The target was 2-dehydro-3-deoxyphosphogluconate aldolase/(4S)-4-hydroxy-2-oxoglutarate aldolase from Cyclobacteriaceae.

Target sequence: MNQKVLIDAMNKAGIIPVFNHKDVEATIKVMKVCHQAGLNVFEFTNRGDHSLSVFKELKKASAHWEDFYLGIGTIFFKEQAADFIEAGADFLVSPVWDLELAEYAKSQKITWIPGIGTVSEAFQAFKFGIPLIKVFPANVLGPEFVASVKSVIPDLLVMPTGGVHPEEGNLKTWFDAGVHCVGMGSQLFSKVLIQEKQFEKLGDNINQASGILNRFRNSSVK

Starting minibinder sequence: LADDFNVPSMSKEAQIKFFQLMMYIIEDEDPDPEELRDLMEEFATAYEKEGGDADKARKIFNEAL

Folding the sequences together gives this model.
């Protein structure tokens, strides 16, 4: 996987859905409504015993989807990373910075997005040559922390996760702070709509979130 | 929660389950109670395999959550 192509796709999408579910068919439908809304970079998470087996099925189902990238989050150890790389993960996400993971991901030529919460960790990622880091938990750290990281290390790209909401004020605040994209989980996905299999209505919600982002990012093109 | 366990001394399997549970609590603004319970049970099971006190683990998490 070409790292620049993925990083550019993340900025183009603007919102990176984060999701975990036991039901393969439900998850495929969630991924599909995201893809149809232009959210072409999707993060499944390694949470629960079902995660690897579900992820394998998601890769099979999405293998021919145009410009769609499926990664795996909640990776702590290289042994976990190895399993998901073999399953065909397009990228890895960790909630932490770890040098062993950084070296492993480099050796496997896979994009790895570490989580950081301090300028020191951001600098370690920058020195290692990592182009994009996750700011986590972003609701605790805040947009001012993001702005501070960007002030010290302007070339480092930032993806806050945690506390990002699909509403204009919240999204605009994050993007004004200089983020590359945002990670968004439960705030993006109605549990009731998924449980009741109302995926058309879920798609309407996803399109609305994407539409909010498109309105203010396009108006600032000039 | 972390204060009640010696996480570094756990097996890697138990550590992974502990971290998965903690990450769900921290990352999700509205965690599903059934998902939390399932993750707690996965941790308790892994912890018991290495000789940990699964009932104590369940009690600690139930009181904290």
């Amino acid at each position: 996987m070409n790292q620049k192509v993925l990083i550019d796709a993340m900025n183009k999408a603007g919102i990176i859905p984060v999701f975990n579910h036991k039901d393969v068919e439900a998850t495929i439908k969630v991924m599909k409504v995201c893809h149809q809304a232009g959210l072409n970079v999707f993060e499944f998470t390694n949470r629960g015993d079902h995660s690897l087996s579900v992820f394998k099925e998601l890769k099979k189902a999405s293998a021919h989807w145009e410009d769609f990238y499926l990664g795996i989050g909640t990776i702590f150890f290289k042994e976990q990373a190895a399993d998901f790389i073999e399953a065909g993960a397009d990228f890895l996400v960790s909630p932490v910075w770890d040098l062993e993971l950084a070296e492993y991901a480099k050796s496997q030529k896979i994009t790895w997005i570490p989580g950081i919460g301090t300028v020191s960790e951001a600098f370690q990622a920058f020195k290692f040559g990592i182009p994009l880091i996750k700011v986590f938990p972003a609701n605790v750290l805040g947009p001012e922390f993001v702005a501070s990281v960007k002030s010290v290390i302007p070339d480092l790209l930032v993806m806050p996760t945690g506390g990002v909401h699909p509403e204009e004020g919240n999204l605009k605040t994050w993007f004004d702070a200089g983020v590359h994209c945002v990670g968004m989980g439960s705030q993006l996905f109605s549990k009731v709509l998924i449980q009741e299999k109302q995926f058309e209505k879920l798609g309407d919600n996803i399109n609305q979130a994407s539409g909010i982002l498109n309105r203010f990012r396009n108006s600032s093109v000039k | 929660l972390a204060d009640d366990f010696n996480v570094p001394s756990m097996s890697k399997e138990a550590q992974i389950k502990f971290f998965q549970l903690m990450m769900y609590i921290i990352e999700d603004e509205d965690p599903d109670p059934e998902e939390l319970r399932d993750l707690m049970e996965e941790f308790a099971t892994a912890y018991e395999k290495e000789g940990g006190d699964a009932d104590k683990a369940r009690k600690i998490f139930n009181e904290a959550l």

All structures and outcomes below were computational predictions, and none was measured experimentally.

## Trial 1

With M23I and E29P, the binder ranked better than the starting design. Met23, in its first helix, had lain against target Phe76, Pro95 and Phe136. The branched Ile23 met Thr74, Phe76 and Pro95, keeping a hydrophobic side chain on a largely nonpolar patch. In the binder's loop, Pro29 gave up the glutamate's hydrogen bonds to target His165 and Gln187, while neighbouring Asp28 gained a salt bridge to target Lys191. A snugger fit or a stiffer loop could explain the gain. Both edits entered the running best.

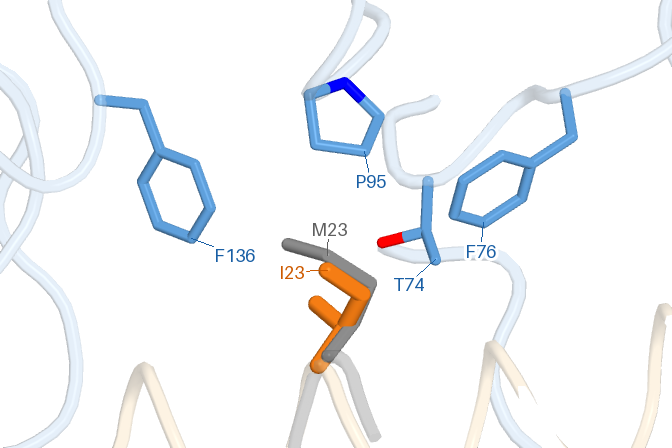
M23I is shown with the old side chain in gray, the new one in orange, and target Thr74, Phe76, Pro95 and Phe136 in blue. Throughout, dashed lines are the polar contacts of just the one model drawn; a bond that most other predictions lack is treated as absent in the text.

## Trial 2

D28F and D32N together ranked far worse than the running best. Binder Asp28 had formed a salt bridge with target Lys191, whereas Phe28 rested against target Ser186. Nearby in the loop, Asn32 only grazed the lysine that Asp32 had contacted. Removing both negative charges probably left the loop poorly matched to this positive side chain.

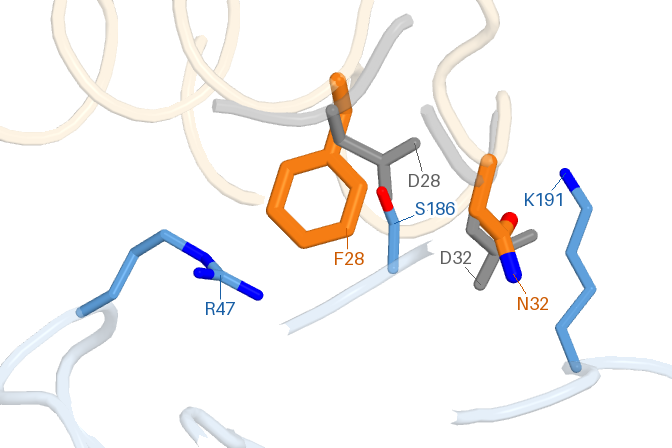
D28F and D32N are shown with target Arg47, Ser186 and Lys191.

## Trial 3

The pairing of K12V with Q20D ranked far worse. In the first helix, Val12 retained the lysine's contact with target Phe77 but lost its salt bridge to Glu79. Binder Gln20 had hydrogen-bonded to the backbone of target Asn46 and Gly48, and Asp20 kept only the Gly48 bond. Aspartate is shorter and lacks an amide donor, which may have made it a poor substitute.

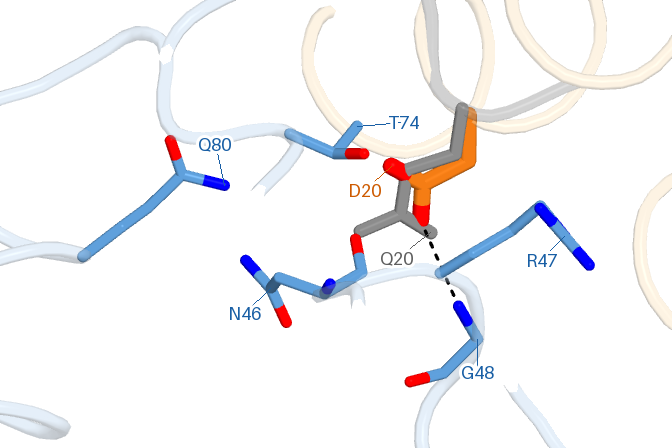
Q20D is shown with target Asn46, Arg47, Gly48, Thr74 and Gln80.

## Trial 4

E35V and D38E ranked about the same as the running best, which was retained. Both lay in the binder's second helix. Val35 gave up a salt bridge to target Arg47, while Glu38 preserved the one to target Lys22. The Arg47 bridge therefore seemed dispensable, unless the longer acid at position 38 had offset its loss.

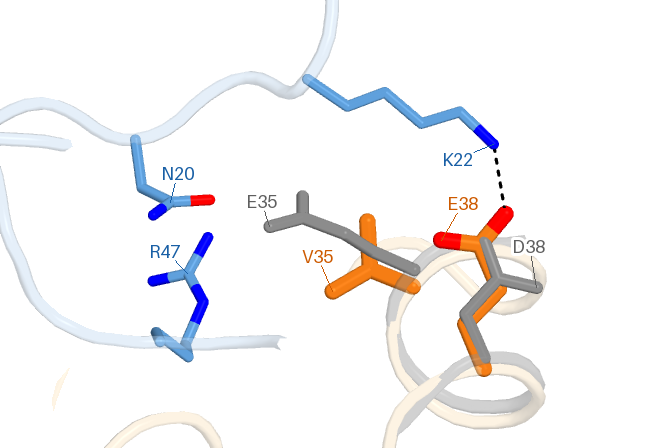
E35V and D38E are shown with target Asn20, Lys22 and Arg47.

## Trial 5

Combining Q20D with E42D gave a design that ranked far worse. Binder Asp20 again lacked the bond to the target's Asn46 backbone. In the second helix, Glu42 had touched target Gly48 and Asp49 and hydrogen-bonded to the Asp49 backbone. The shorter Asp42 lost these contacts but stayed near that residue's negative charge, probably leaving repulsion with little to compensate for it.

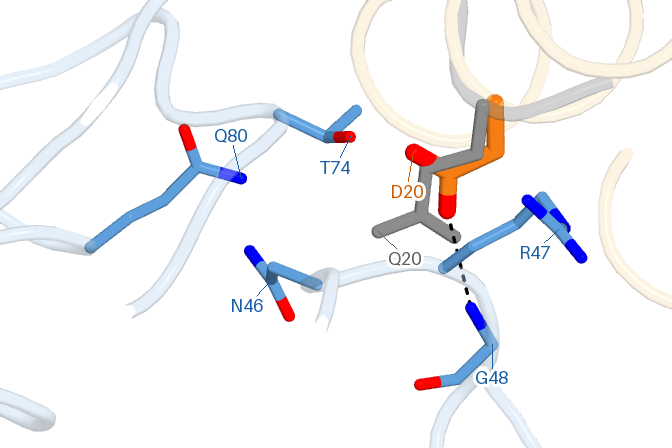
Q20D is shown beside target Asn46, Arg47 and Gly48.

## Trial 6

The design carrying Q20S and E27L ranked far worse. Binder Ser20 made neither of the glutamine's backbone hydrogen bonds, apparently for lack of reach. At the end of the first helix, Leu27 added target Pro137 to the Phe136 contact made by Glu27. Elsewhere, binder Ile26 left Phe136 and Asp28 lost its bridge to target Lys191, so the added nonpolar contact came with several losses.

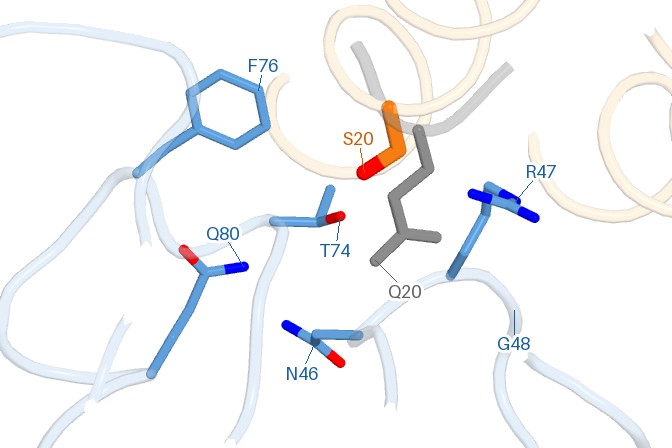
Q20S is shown with target Asn46, Arg47, Gly48, Thr74 and Phe76.

## Trial 7

I16V with L39E also ranked far worse. Binder Val16, in the first helix, still met target Phe77 and Gln80. In the second helix, Glu39 kept the leucine's contact with target Arg47 and added a salt bridge, but binder Gln20 lost its bond to the target's Gly48 backbone. The new charge pair may not have repaid that loss or the cost of replacing a hydrophobic residue.

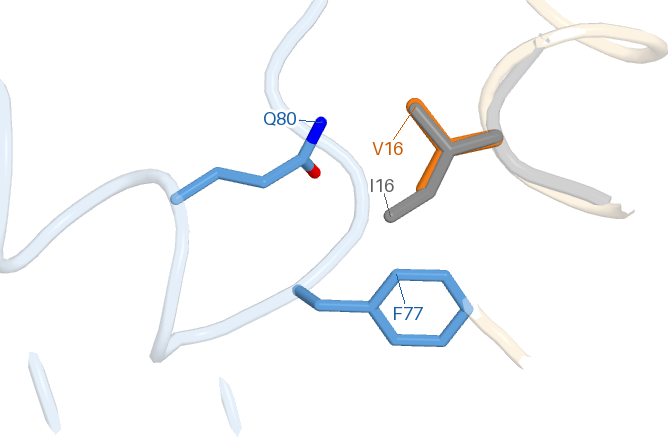
I16V is shown with target Phe77 and Gln80.

## Trial 8

After Q15L and E27Y, the design ranked far worse. Position 15 in the binder's first helix only skimmed target Phe77 with either side chain. Tyr27 reached target Pro137 as well as Phe136, and binder Ile26 lost its own contact with Phe136. As with Leu27, wider contact at this position seemed to come at a neighbour's expense.

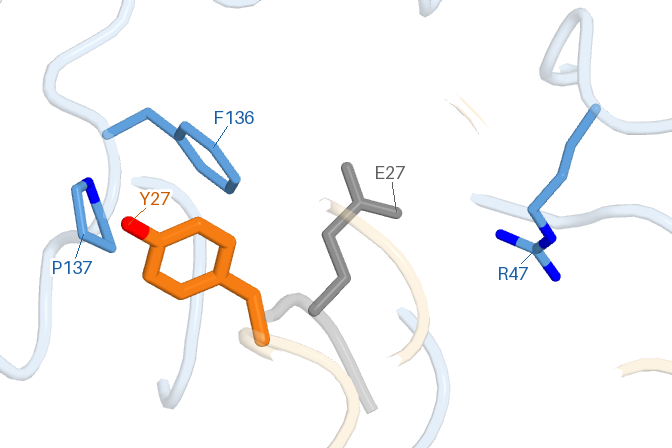
E27Y is shown with target Arg47, Phe136 and Pro137.

## Trial 9

P29L and E35R produced a variant that ranked far worse. Binder Pro29 had lightly brushed target Ser186 and Gln187, whereas Leu29 lay against Gly163. Arg35 exchanged the salt bridge to target Arg47 for hydrogen bonds to Asn20. Binder Asp28 gained a bond to target Ser186 but lost Lys191, and binder Ile16 left target Gln80. A looser loop or a positive charge near Arg47 may have contributed.

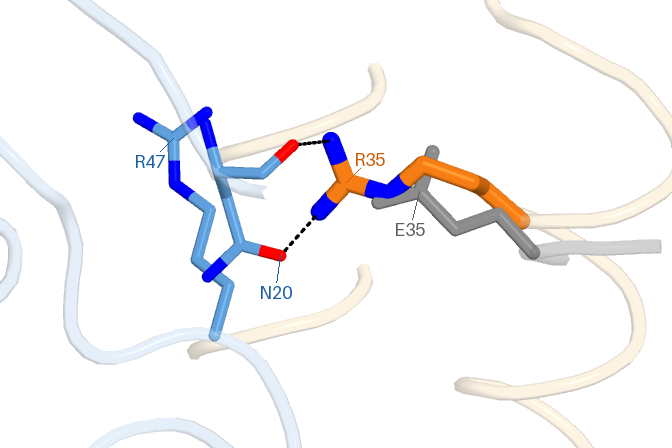
E35R is shown with target Asn20 and Arg47.

## Trial 10

Introducing K12F and Y24S made the design rank far worse. Binder Phe12 touched target Phe77 and Glu79 but could not reproduce the lysine's salt bridge. Further along the first helix, Tyr24 had lain against target Arg47, which Ser24 scarcely reached. Binder Glu35 and Leu39 also lost that arginine, suggesting that the aromatic ring had helped hold it in place.

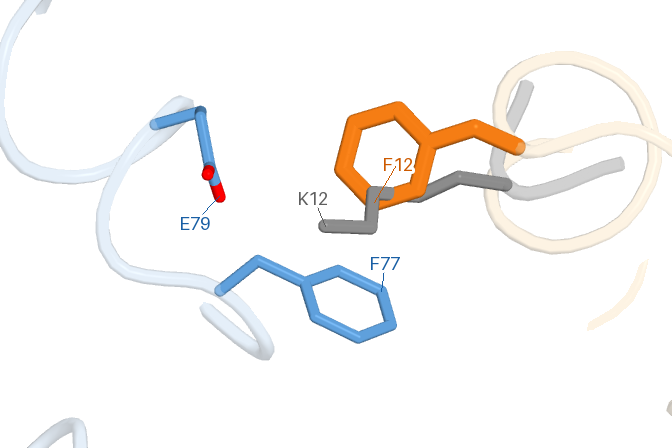
K12F is shown with target Phe77 and Glu79.

## Trial 11

E27D plus E42D ranked far worse, although each edit only shortened an acidic side chain. Binder Asp27 still touched target Phe136, and Asp28 gained a hydrogen bond to target Ser186. Asp42 again lost its hold on target Gly48 and Asp49 while remaining near the latter's charge. That was the clearest contact loss, though aspartate's weaker helix preference could have mattered at both positions.

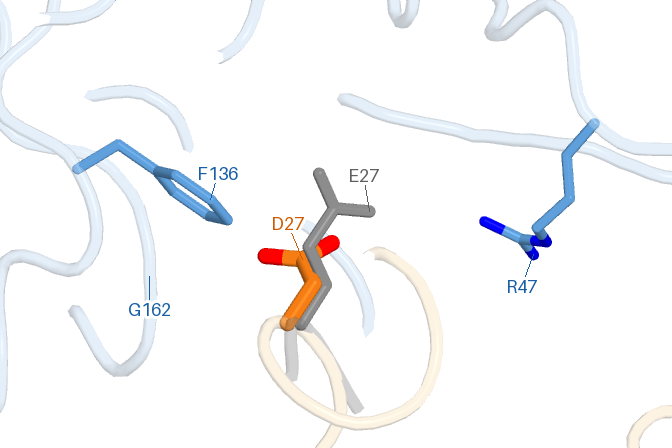
E27D is shown with target Arg47, Phe136 and Gly162.

## Trial 12

I16T and L21I, both in the first helix, ranked better and were carried into the running best. Binder Ile16 had rested against target Phe77 and Gln80, whereas Thr16 hydrogen-bonded to Gln80. Threonine resembles the valine tried earlier in shape but supplies a hydroxyl, which plausibly suited the target's amide. Position 21 made no lasting target contact before or after, although an effect within the binder could not be excluded.

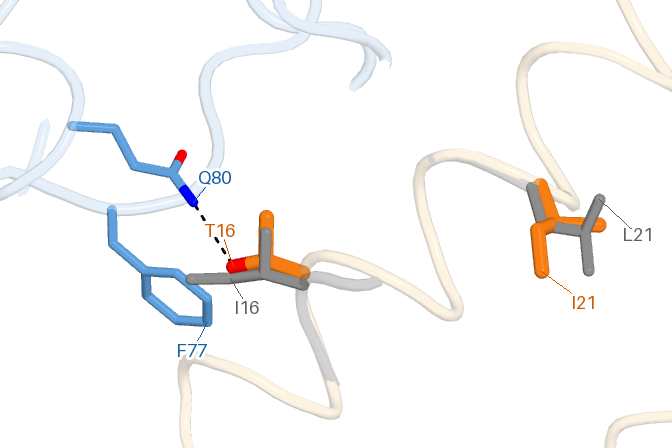
I16T and L21I are shown with target Phe77 and Gln80.

## Trial 13

Against the updated running best, Y24F with E42D ranked worse. Binder Phe24 kept an aromatic ring against target Arg47 despite lacking the hydroxyl. Asp42 once more lost the contacts with target Gly48 and Asp49, including the backbone hydrogen bond. The visible losses thus pointed to position 42, without clearing the edit at position 24.

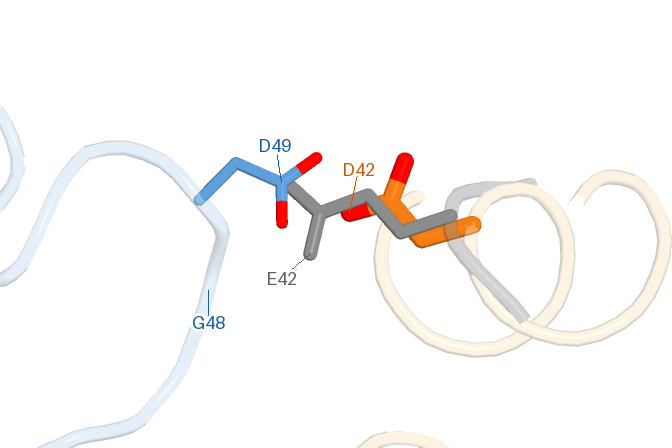
E42D is shown with target Gly48 and Asp49.

## Trial 14

The E27I and E35D variant ranked worse. Binder Ile27 stayed against target Phe136, while Asp35 no longer reached target Arg47. Binder Ile23, Ile26 and Asp28 also lost contact with target Thr74, Phe136 and Ser186, respectively. Since the Arg47 bridge had been lost without penalty in trial 4, these wider changes seemed the likelier cause.

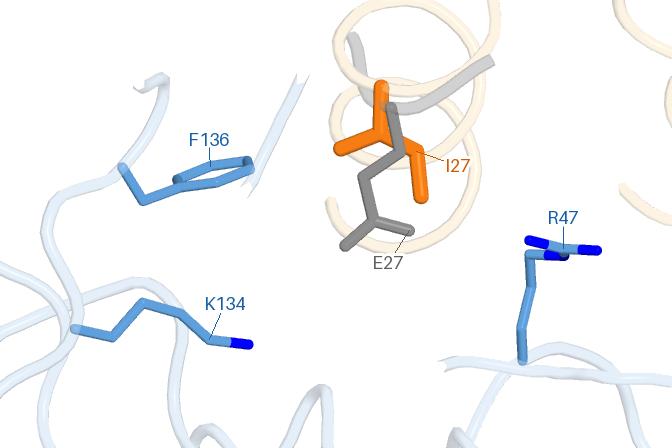
E27I is shown with target Arg47, Lys134 and Phe136.

## Trial 15

With Q15D and P29K, the binder ranked worse. Gln15 had made glancing contact with target Phe77, and Pro29 with target Ser186 and Gln187. Neither replacement engaged the target consistently. Such small contact changes explained little, but the result was compatible with proline helping to set the loop's shape.

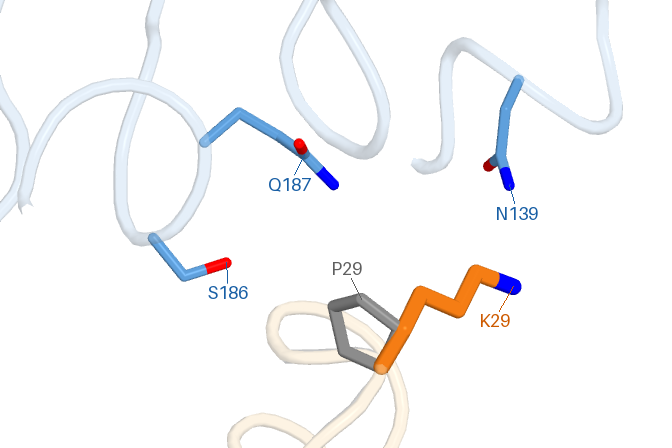
P29K is shown with target Asn139, Ser186 and Gln187.

## Trial 16

Q20N and Y24D together ranked worse. Binder Asn20 kept an amide but, being shorter, lost the bonds to the target's Asn46 and Gly48 backbone. Asp24 replaced the ring contact on target Arg47 with a salt bridge, and binder Glu27 formed another. Binder Glu35 and Leu39 lost the arginine, as they had with Ser24, and Ile23 left target Thr74. The added charge pairs apparently could not replace the original fit.

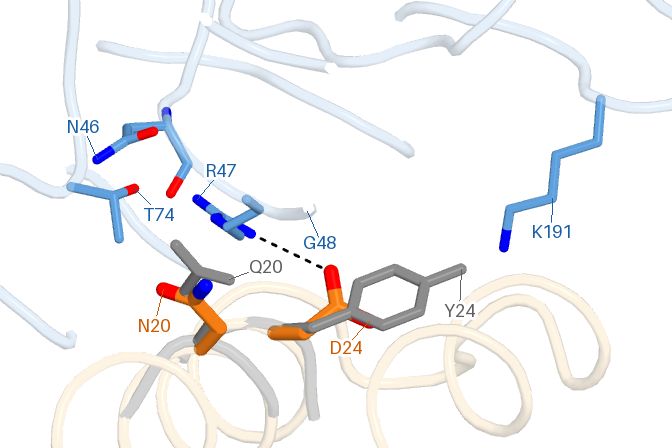
Q20N and Y24D are shown with target Asn46, Arg47 and Gly48.

## Trial 17

D28P combined with E42D ranked far worse. Binder Pro28 touched target Asn139 in place of Ser186 and Lys191. Binder Asp32 took up a salt bridge to that lysine, but the Asp30 backbone lost its bond to it, and Ile23 and Ile26 shed contacts, suggesting a rearranged loop. Asp42 touched target Asp49 this time but still lacked the backbone hydrogen bond.

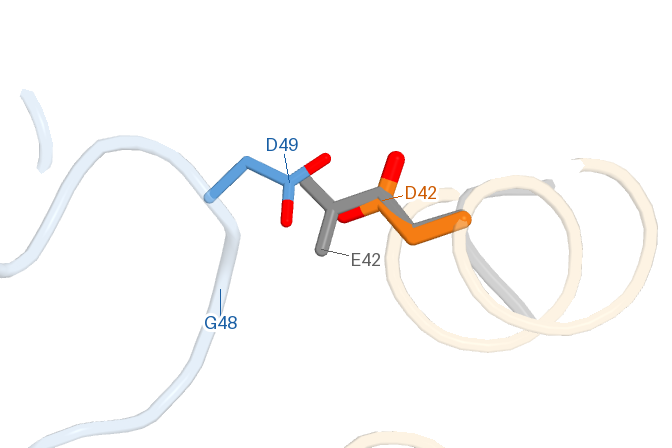
E42D is shown beside target Gly48 and Asp49.

## Trial 18

The design with K12Y and I26W ranked worse. Binder Tyr12 kept target Phe77 but lost the salt bridge to Glu79. Late in the first helix, Ile26 had met both target Phe136 and Pro137, whereas Trp26 met only Phe136. Binder Ile23 and Asp28 also left target Thr74 and Ser186, respectively, so the bulky indole may have disturbed the local fit.

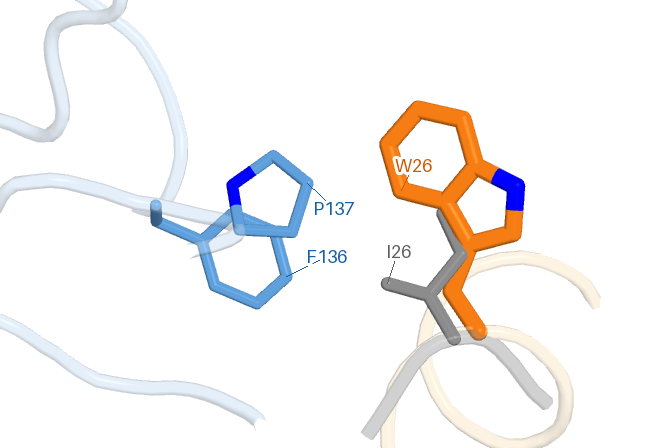
I26W is shown with target Phe136 and Pro137.

## Final design and target preferences

The overall best design came from trial 12 and carried I16T, L21I, M23I and E29P. It ranked far better than the start, and its interface was predicted with confidence.

Final sequence: LADDFNVPSMSKEAQTKFFQIMIYIIEDPDPDPEELRDLMEEFATAYEKEGGDADKARKIFNEAL

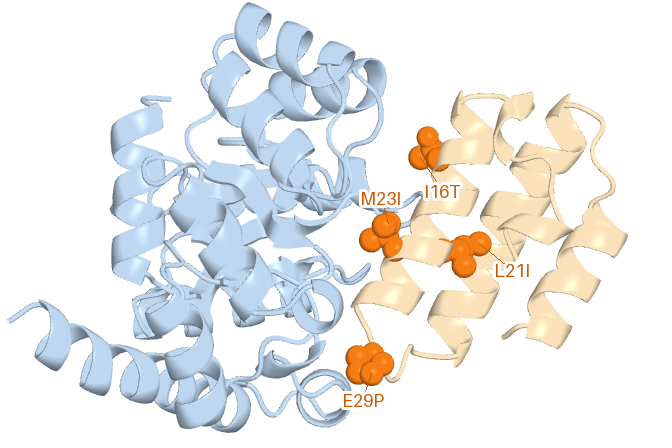
The final complex is shown with the target in pale blue, the binder in pale orange and the side chains that differ from the start as orange spheres.

Because edits were made in pairs, preferences at single positions remained inferences. The predictions favored a first helix with moderately sized hydrophobic residues on the target's nonpolar patch: Ile23 against Thr74, Phe76, Pro95 and Phe136, and Ile26 against Phe136 and Pro137, with the unedited Phe19 on Phe76. On the same helix, they favored a positive Lys12 for target Glu79, a Thr16 hydroxyl for Gln80, the long Gln20 amide for the Asn46 and Gly48 backbone, and an aromatic Tyr24 against Arg47. Every design that replaced Glu27 ranked worse.

In the binder's loop, the predictions favored an acidic Asp28 facing target Lys191, followed by Pro29. In the second helix, they favored an acid at position 38 for target Lys22, a nonpolar Leu39 against Arg47, and Glu42 long enough to reach the Asp49 backbone. Position 35 appeared to tolerate valine. The changes to avoid were shortening residue 20 or 42, removing the charge at 12 or 28, adding bulk at 26 or 27, and trading the side chains that lay against Arg47 for extra salt bridges.